The target is a bacterial MbtH-like domain-containing protein.

Target sequence: MGQDEQEDMTVYKVVVNHEEQYSIWPSYRENPLGWQDAGKTGLKEECLSYIKEVWTDMRPLSLRKWMAEQAEQADKTAAPC

Starting antibody Fv, with heavy (HC) and light (LC) chains each numbered sequentially: VH: QVQLQESGPGLVKPSETLSLTCTVSGFSLTGYFWHWVRQAPGKGLEWLGVIFWLGPKDYNTPFTSRLTISVDTSKNQFSLKLSSVTAADTAVYYCAREYHDNLDHWGQGTLVTVSS VL: EIVLTQSPDFQSVTPKEKVTITCRASQSVSGLLHWYQQKPDQSPKLLIKHYSKLESGIPSRFSGSGSGTDFTLTINSLEAEDAATYYCQQSLGSSLTFGQGTKLEIK

Folding the sequences together gives this model.
Amino acid sequence: MGQDEQEDMTVYKVVVNHEEQYSIWPSYRENPLGWQDAGKTGLKEECLSYIKEVWTDMRPLSLRKWMAEQAEQADKTAAPC
Amino acid sequence: QVQLQESGPGLVKPSETLSLTCTVSGFSLTGYFWHWVRQAPGKGLEWLGVIFWLGPKDYNTPFTSRLTISVDTSKNQFSLKLSSVTAADTAVYYCAREYHDNLDHWGQGTLVTVSS
Amino acid sequence: EIVLTQSPDFQSVTPKEKVTITCRASQSVSGLLHWYQQKPDQSPKLLIKHYSKLESGIPSRFSGSGSGTDFTLTINSLEAEDAATYYCQQSLGSSLTFGQGTKLEIK
């Protein structure tokens, strides 16, 4: 960090990719390829706090789906209860 | 104190891939935007691209097909790969940190020469 | 792409003189314009951020002003150590761009 006489006053936007992973981007720049608006803008700390609130399962979406599929297959092959 | 240091081969053959790493010390990569900028001998500064530590990135338009910027948070490093190089890619390459929309810390720079 | 055009390209200056360097943007940059100093064989160093804010540790003889598309870097009472190339840079556009540079030499 530089000197604390100047706080970061840049307005950021929260962005999300197809794997439901979250990040930030400067609000005045076009979204990077593969990322879409997630509906939050604000100062850096506000955006990062929002991400902490909404991104509670940090596993990529494709991994979450694969794991759910493996659990369902295991249930189908288990002995009848 | 923040220190940035570029490393990689100083000589690259035409048509091969230029590969550089920026090692950041004194600060974590997390929470900041990280840039690559180059300067051909006797010329001005040319912005190449930026990456945020969580992966979002953008490249200067002429480089979109040849440039890859990546981050390795476990090593506190970010890197540049520029494919299909020519003599026009000979330059000093700098890594830099973005804070408040400006580049407040720069590496020492490393000269990469593209020559047979 | 936002093009930044600096003037002059080169200036030979005497110590203690006032030096003015201009930067004109092809479109408004909304105050997201910064100035860097690059001494021979060194990396660039941030001087002025957001067109008028002096970076910490930079001497008060440096100042910046401007608005919209026209920006000015001023060195009041030039010192020998100020011999360098100066670049403006905008951060509003999707691609960051630099001016072509202004080289100051002593005498």

Every structure and binding outcome here comes from computational prediction, not from measurement.

## Mutant 1: HC L54I/D101W

HC L54I/D101W is predicted to be severely damaging. In the starting design, HC L54 rests against target S23, while HC D101 in CDR-H3 hydrogen-bonds to target T10 and Y28. Tryptophan may be too bulky for that polar site, but the mutant cannot be placed reliably, and the effects of the mutations cannot be separated. The starting antibody remains the working design.

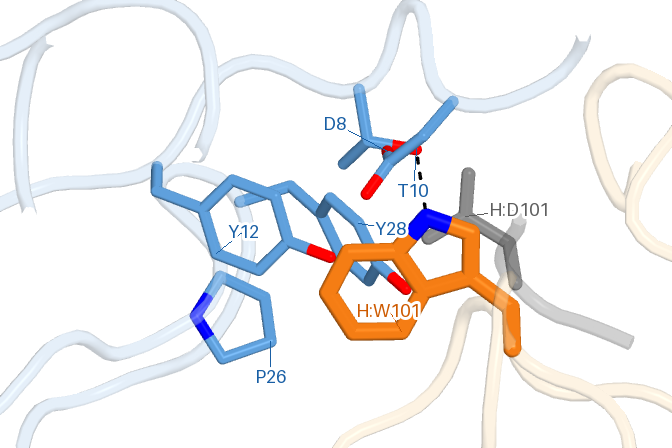
HC D101W near target T10, Y12 and Y28, with the old side chain in gray, the new one in orange and target residues in blue. Only one of the repeated predictions is pictured each time, with dashes for its possible hydrogen bonds; the text goes by what most predictions agree on, which may be fewer bonds.

## Mutant 2: HC D58N

HC D58N, in CDR-H2, is predicted to be tolerated. Asparagine lies against target W25 just as aspartate does, suggesting that this contact needs no negative charge. The backbone of LC S91 gains a hydrogen bond to target R29, but with no overall benefit the mutation is not kept.

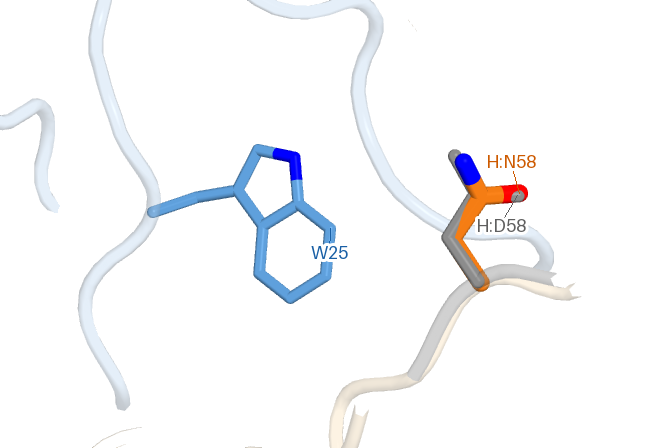
HC D58N beside target W25.

## Mutant 3: HC D101N

The prediction for HC D101N is neutral. The similarly sized amide preserves the hydrogen bonds to target T10 and Y28, so shape and polarity probably matter more here than charge. HC H100 loses its bond to the backbone of target Q6, and the working design stays as it is.

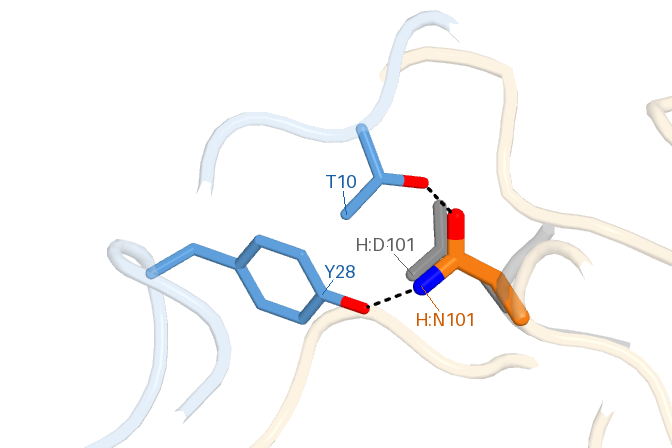
HC D101N with target T10 and Y28.

## Mutant 4: HC D104N/LC L92I

Together, HC D104N/LC L92I are predicted to be tolerated, and neither is retained. HC position 104 has no steady contact with the target in either form. In CDR-L3, isoleucine meets target Y28 as leucine does, consistent with an exchange between similar hydrophobic side chains.

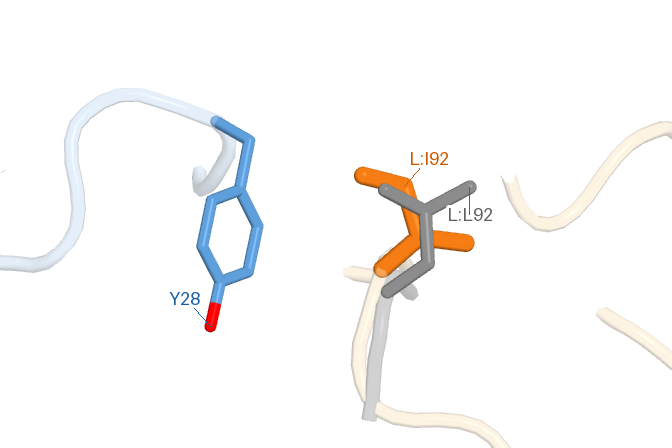
LC L92I next to target Y28.

## Mutant 5: HC H100N

HC H100N is predicted to be advantageous and enters the working design. The CDR-H3 histidine lies along target Q6, E7 and D8, hydrogen-bonding to the backbone of Q6 and D8. Asparagine bonds instead to the backbone of target M9, while neighboring HC Y99 gains packing against target D8 and a bond to its backbone. The compact amide may let the antibody and target loops fit together better.

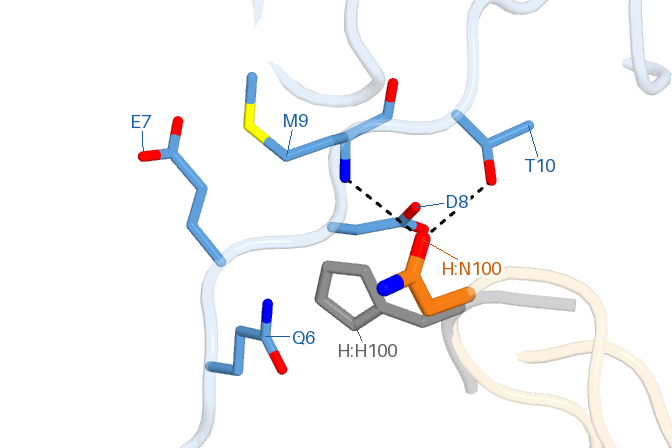
HC H100N along the target loop from Q6 to T10.

## Mutant 6: HC P56Y/Y99Q

Combining HC P56Y/Y99Q is predicted to be highly damaging, so both mutations are discarded. HC P56 in CDR-H2 sits against target S23, W25 and W35, and HC Y99 in CDR-H3 covers target E5, Q6 and D8. Separate patches are thus altered at once, and no dependable model of the complex emerges to show which is responsible.

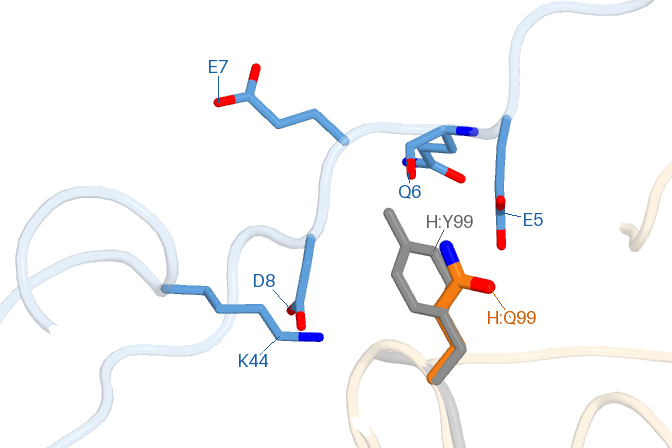
HC Y99Q, overlaid on the working design's pose, near target E5 to D8 and K44.

## Mutant 7: HC F52V/D58L

The CDR-H2 pair HC F52V/D58L is predicted to be damaging and is dropped. HC F52 contacts target I24, whereas valine touches target W25 instead. Leucine at HC 58 keeps aspartate's contact with W25, and HC L54 loses target S23. Valine may fill the hydrophobic site poorly, though the leucine could also contribute.

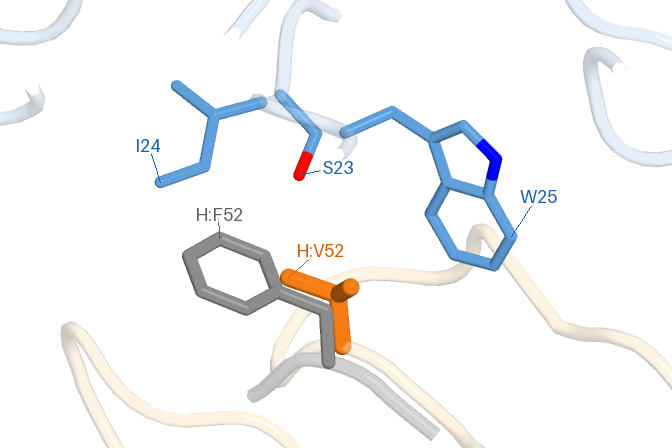
HC F52V facing target S23, I24 and W25.

## Mutant 8: HC F52L

HC F52L is predicted to be tolerated. Leucine maintains the contact with target I24, and adjacent HC W53 picks up target I24 and L48. An aromatic ring therefore seems dispensable at HC 52, but replacing it brings no gain, and phenylalanine stays.

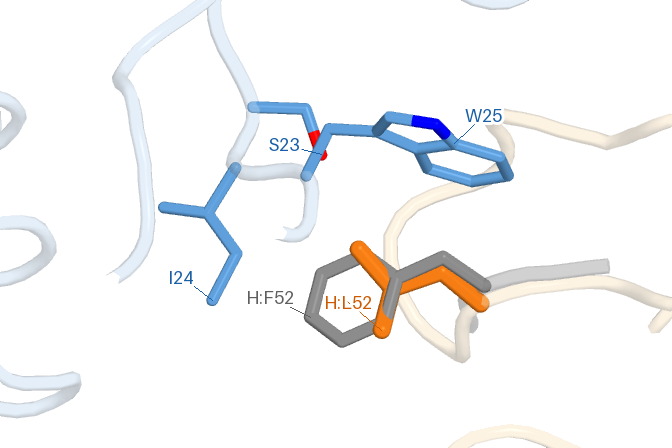
HC F52L beside the target strand at S23, I24 and W25.

## Mutant 9: HC Y99F

Removing a hydroxyl with HC Y99F is predicted to be advantageous. Tyrosine's hydrogen bonds to the backbone of target Q6 and D8 disappear, but the ring still lies against both residues and trades target E5 for E7. HC F33 also gains contact with target I24. The ring may settle better when it has no hydroxyl to satisfy. The working design now carries HC Y99F/H100N.

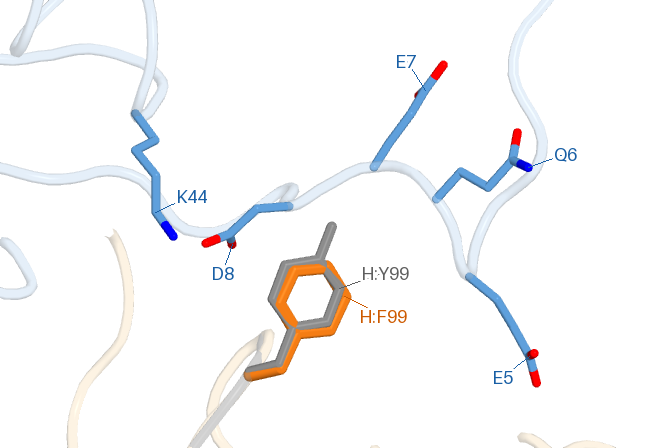
HC Y99F with target E5, Q6, E7, D8 and K44.

## Mutant 10: HC N100Q

HC N100Q is predicted to be strongly damaging. Asparagine hydrogen-bonds to target T10 and the backbone of M9, whereas glutamine bonds to the backbone of target E7 and leans on D8. Its neighbors lose packing too, HC F99 with target E7 and HC D101 with target T10. An extra methylene apparently puts the same amide out of register, so asparagine is retained.

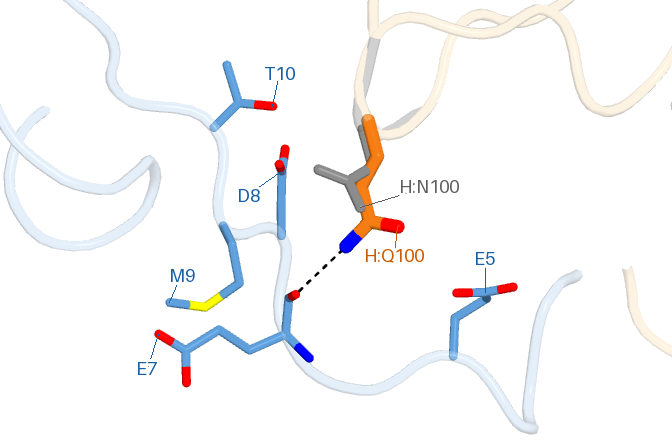
HC N100Q near target E7, D8, M9 and T10.

## Mutant 11: LC G31S

In CDR-L1, LC G31S is predicted to be neutral and is not adopted. Neither glycine nor serine engages the target consistently, which probably explains why adding a small side chain matters little.

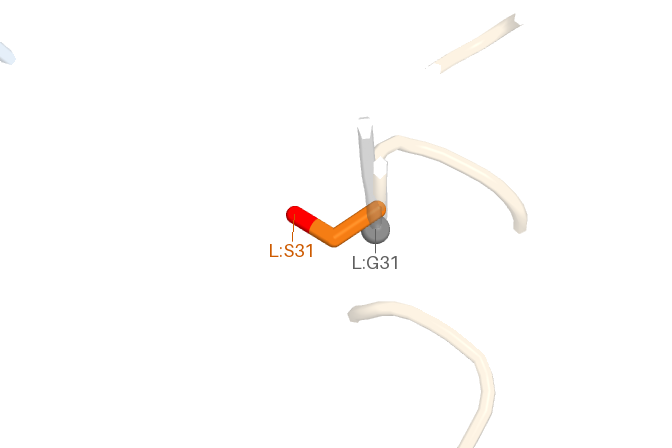
LC G31S, with no target residue near enough to draw.

## Mutant 12: LC K53T

LC K53T is predicted to be tolerated. It removes a positive charge from CDR-L2, but neither lysine nor threonine has a stable partner on the target. The working design is unchanged.

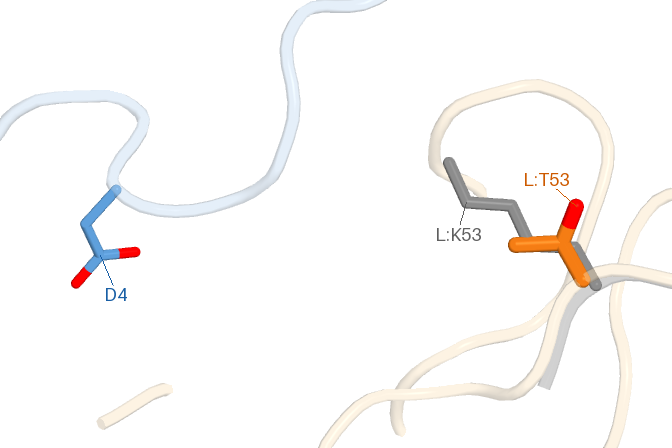
LC K53T and target D4.

## Mutant 13: HC L54Q

The CDR-H2 mutation HC L54Q is predicted to make little difference. Leucine touches target S23, while glutamine finds no lasting contact. That packing seems to contribute little in this background, and leucine stays in place.

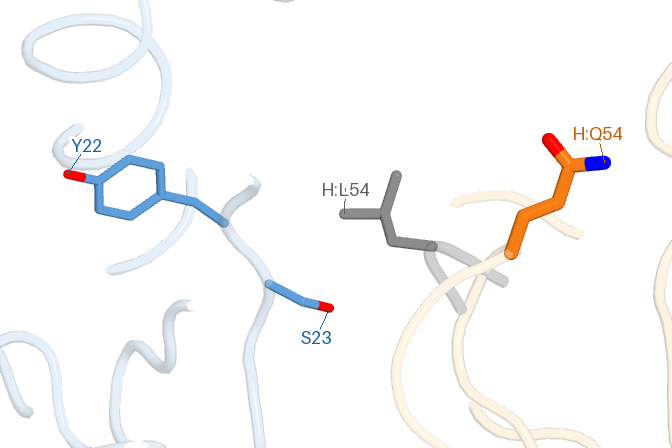
HC L54Q near target Y22 and S23.

## Mutant 14: HC E98Q

Neutralizing a CDR-H3 charge with HC E98Q is predicted to be damaging. Glutamate forms a salt bridge with target R29, whereas glutamine only grazes target P26. R29 turns to HC D58 and the backbone of LC G93 and S94, and HC N100 loses its bond to target T10. The new partners apparently fail to compensate, so glutamate is kept.

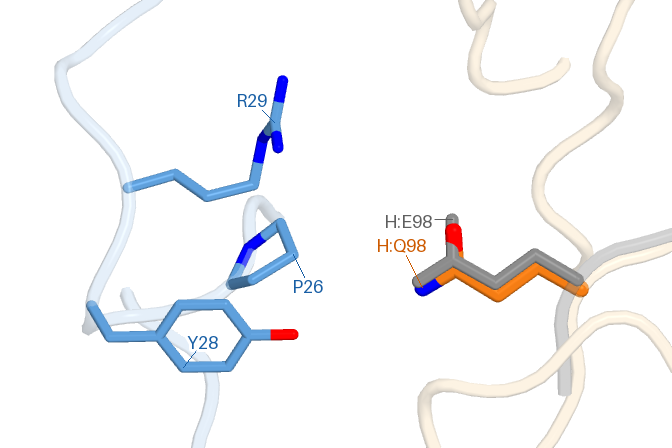
HC E98Q with target P26, Y28 and R29.

## Mutant 15: HC F52M

HC F52M is predicted to be damaging and is set aside. Methionine keeps phenylalanine's contact with target I24 and adds W25, but HC F33 loses its packing against target I24, as does HC D101 against target T10. A flexible, unbranched chain may support the surrounding interface less well than phenylalanine or leucine.

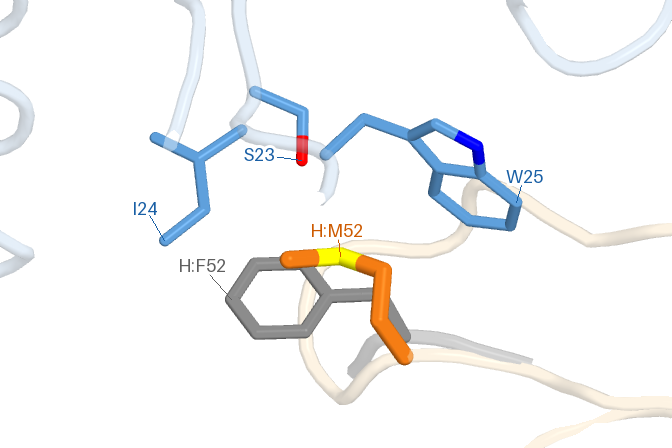
HC F52M alongside target S23, I24 and W25.

## Mutant 16: HC P56L/LC L32Y

The combination HC P56L/LC L32Y is predicted to be advantageous, and both mutations join the working design. Leucine at HC 56 retains proline's contacts with target S23, W25 and W35 and also reaches P32. In CDR-L1, tyrosine takes over leucine's contact with target Y28.

Nearby, HC F52 and L54 reach target helix residues L48 and I51, respectively, and HC D58 shifts from target W25 to P32. Broader hydrophobic packing plausibly outweighs the lost contacts of HC F33 with target P26 and HC N100 with target T10, although neither mutation can be credited alone.

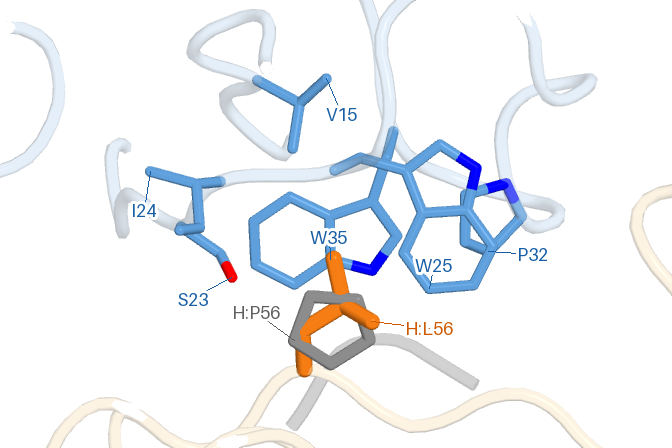
HC P56L among target S23, W25, P32 and W35.

## Mutant 17: LC S91T/S94D

In CDR-L3, LC S91T/S94D is predicted to be tolerated. LC 91 bonds to target R29 through its own backbone, which threonine preserves. LC 94 still touches target E30, but aspartate brings like charges together, and HC E98 loses its salt bridge to target R29. HC D58 regains target W25, yet the contacts do not readily explain the lack of a penalty. Neither mutation is carried forward.

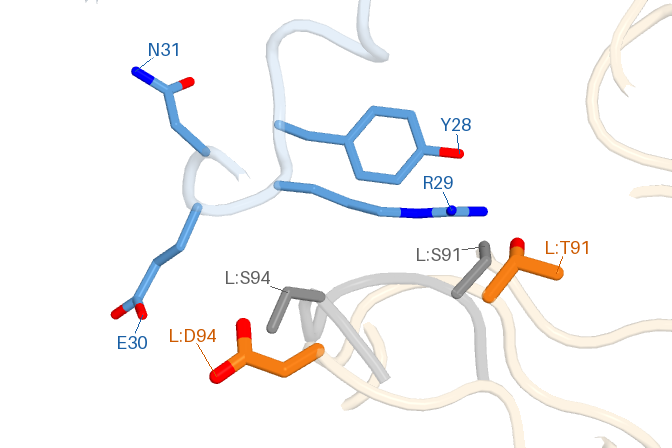
LC S91T/S94D beside target Y28, R29, E30 and N31.

## Mutant 18: HC D58H

HC D58H is predicted to be advantageous and is adopted. Both side chains rest against target P32, so the contacts alone do not explain the gain. A histidine ring may suit the nonpolar proline surface better than a carboxylate does. Charge removal may not be the whole reason, since HC D58N is neutral in the starting background.

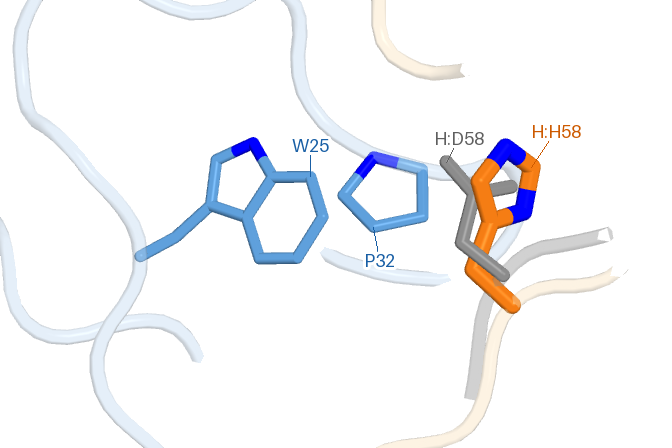
HC D58H near target W25 and P32.

## The resulting design and what the predictions favor

The best design carries HC P56L/D58H/Y99F/H100N and LC L32Y. It is predicted to bind far better than the starting antibody, with a confidently modelled interface.

Final sequence: VH: QVQLQESGPGLVKPSETLSLTCTVSGFSLTGYFWHWVRQAPGKGLEWLGVIFWLGLKHYNTPFTSRLTISVDTSKNQFSLKLSSVTAADTAVYYCAREFNDNLDHWGQGTLVTVSS VL: EIVLTQSPDFQSVTPKEKVTITCRASQSVSGYLHWYQQKPDQSPKLLIKHYSKLESGIPSRFSGSGSGTDFTLTINSLEAEDAATYYCQQSLGSSLTFGQGTKLEIK

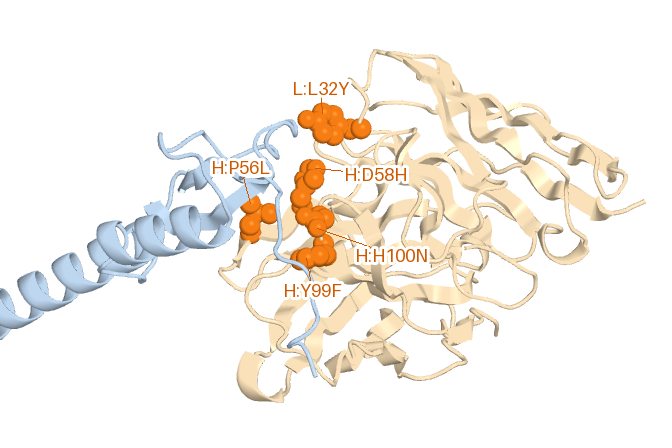
The final complex, with the target in pale blue, the antibody in pale orange and side chains that differ from the start as orange spheres.

Along the target loop from Q6 to T10, the predictions favor a close fit from CDR-H3: phenylalanine over tyrosine at HC 99, and the short amide of asparagine over histidine or glutamine at HC 100. Around target Y28 and R29, they favor a negative charge at HC 98 and a small hydrogen-bonding residue, aspartate or asparagine, at HC 101. LC Y32 and L92 add packing against Y28.

The target's hydrophobic surface at I24, W25, P32 and W35 is covered by HC F33 and CDR-H2. Here the predictions favor phenylalanine or leucine at HC 52, histidine at HC 58, and leucine at HC 56, the last supported only in combination with LC Y32. The mutations tried at LC 31, LC 53 and HC 104, which lack steady contacts, offer no predicted gain.

The predictions argue against lengthening HC N100 to glutamine, neutralizing HC E98 or placing methionine at HC 52. They also disfavor HC L54I/D101W, HC P56Y/Y99Q and HC F52V/D58L as pairs, each of which sharply changes the size or character of a side chain at one of these contact patches.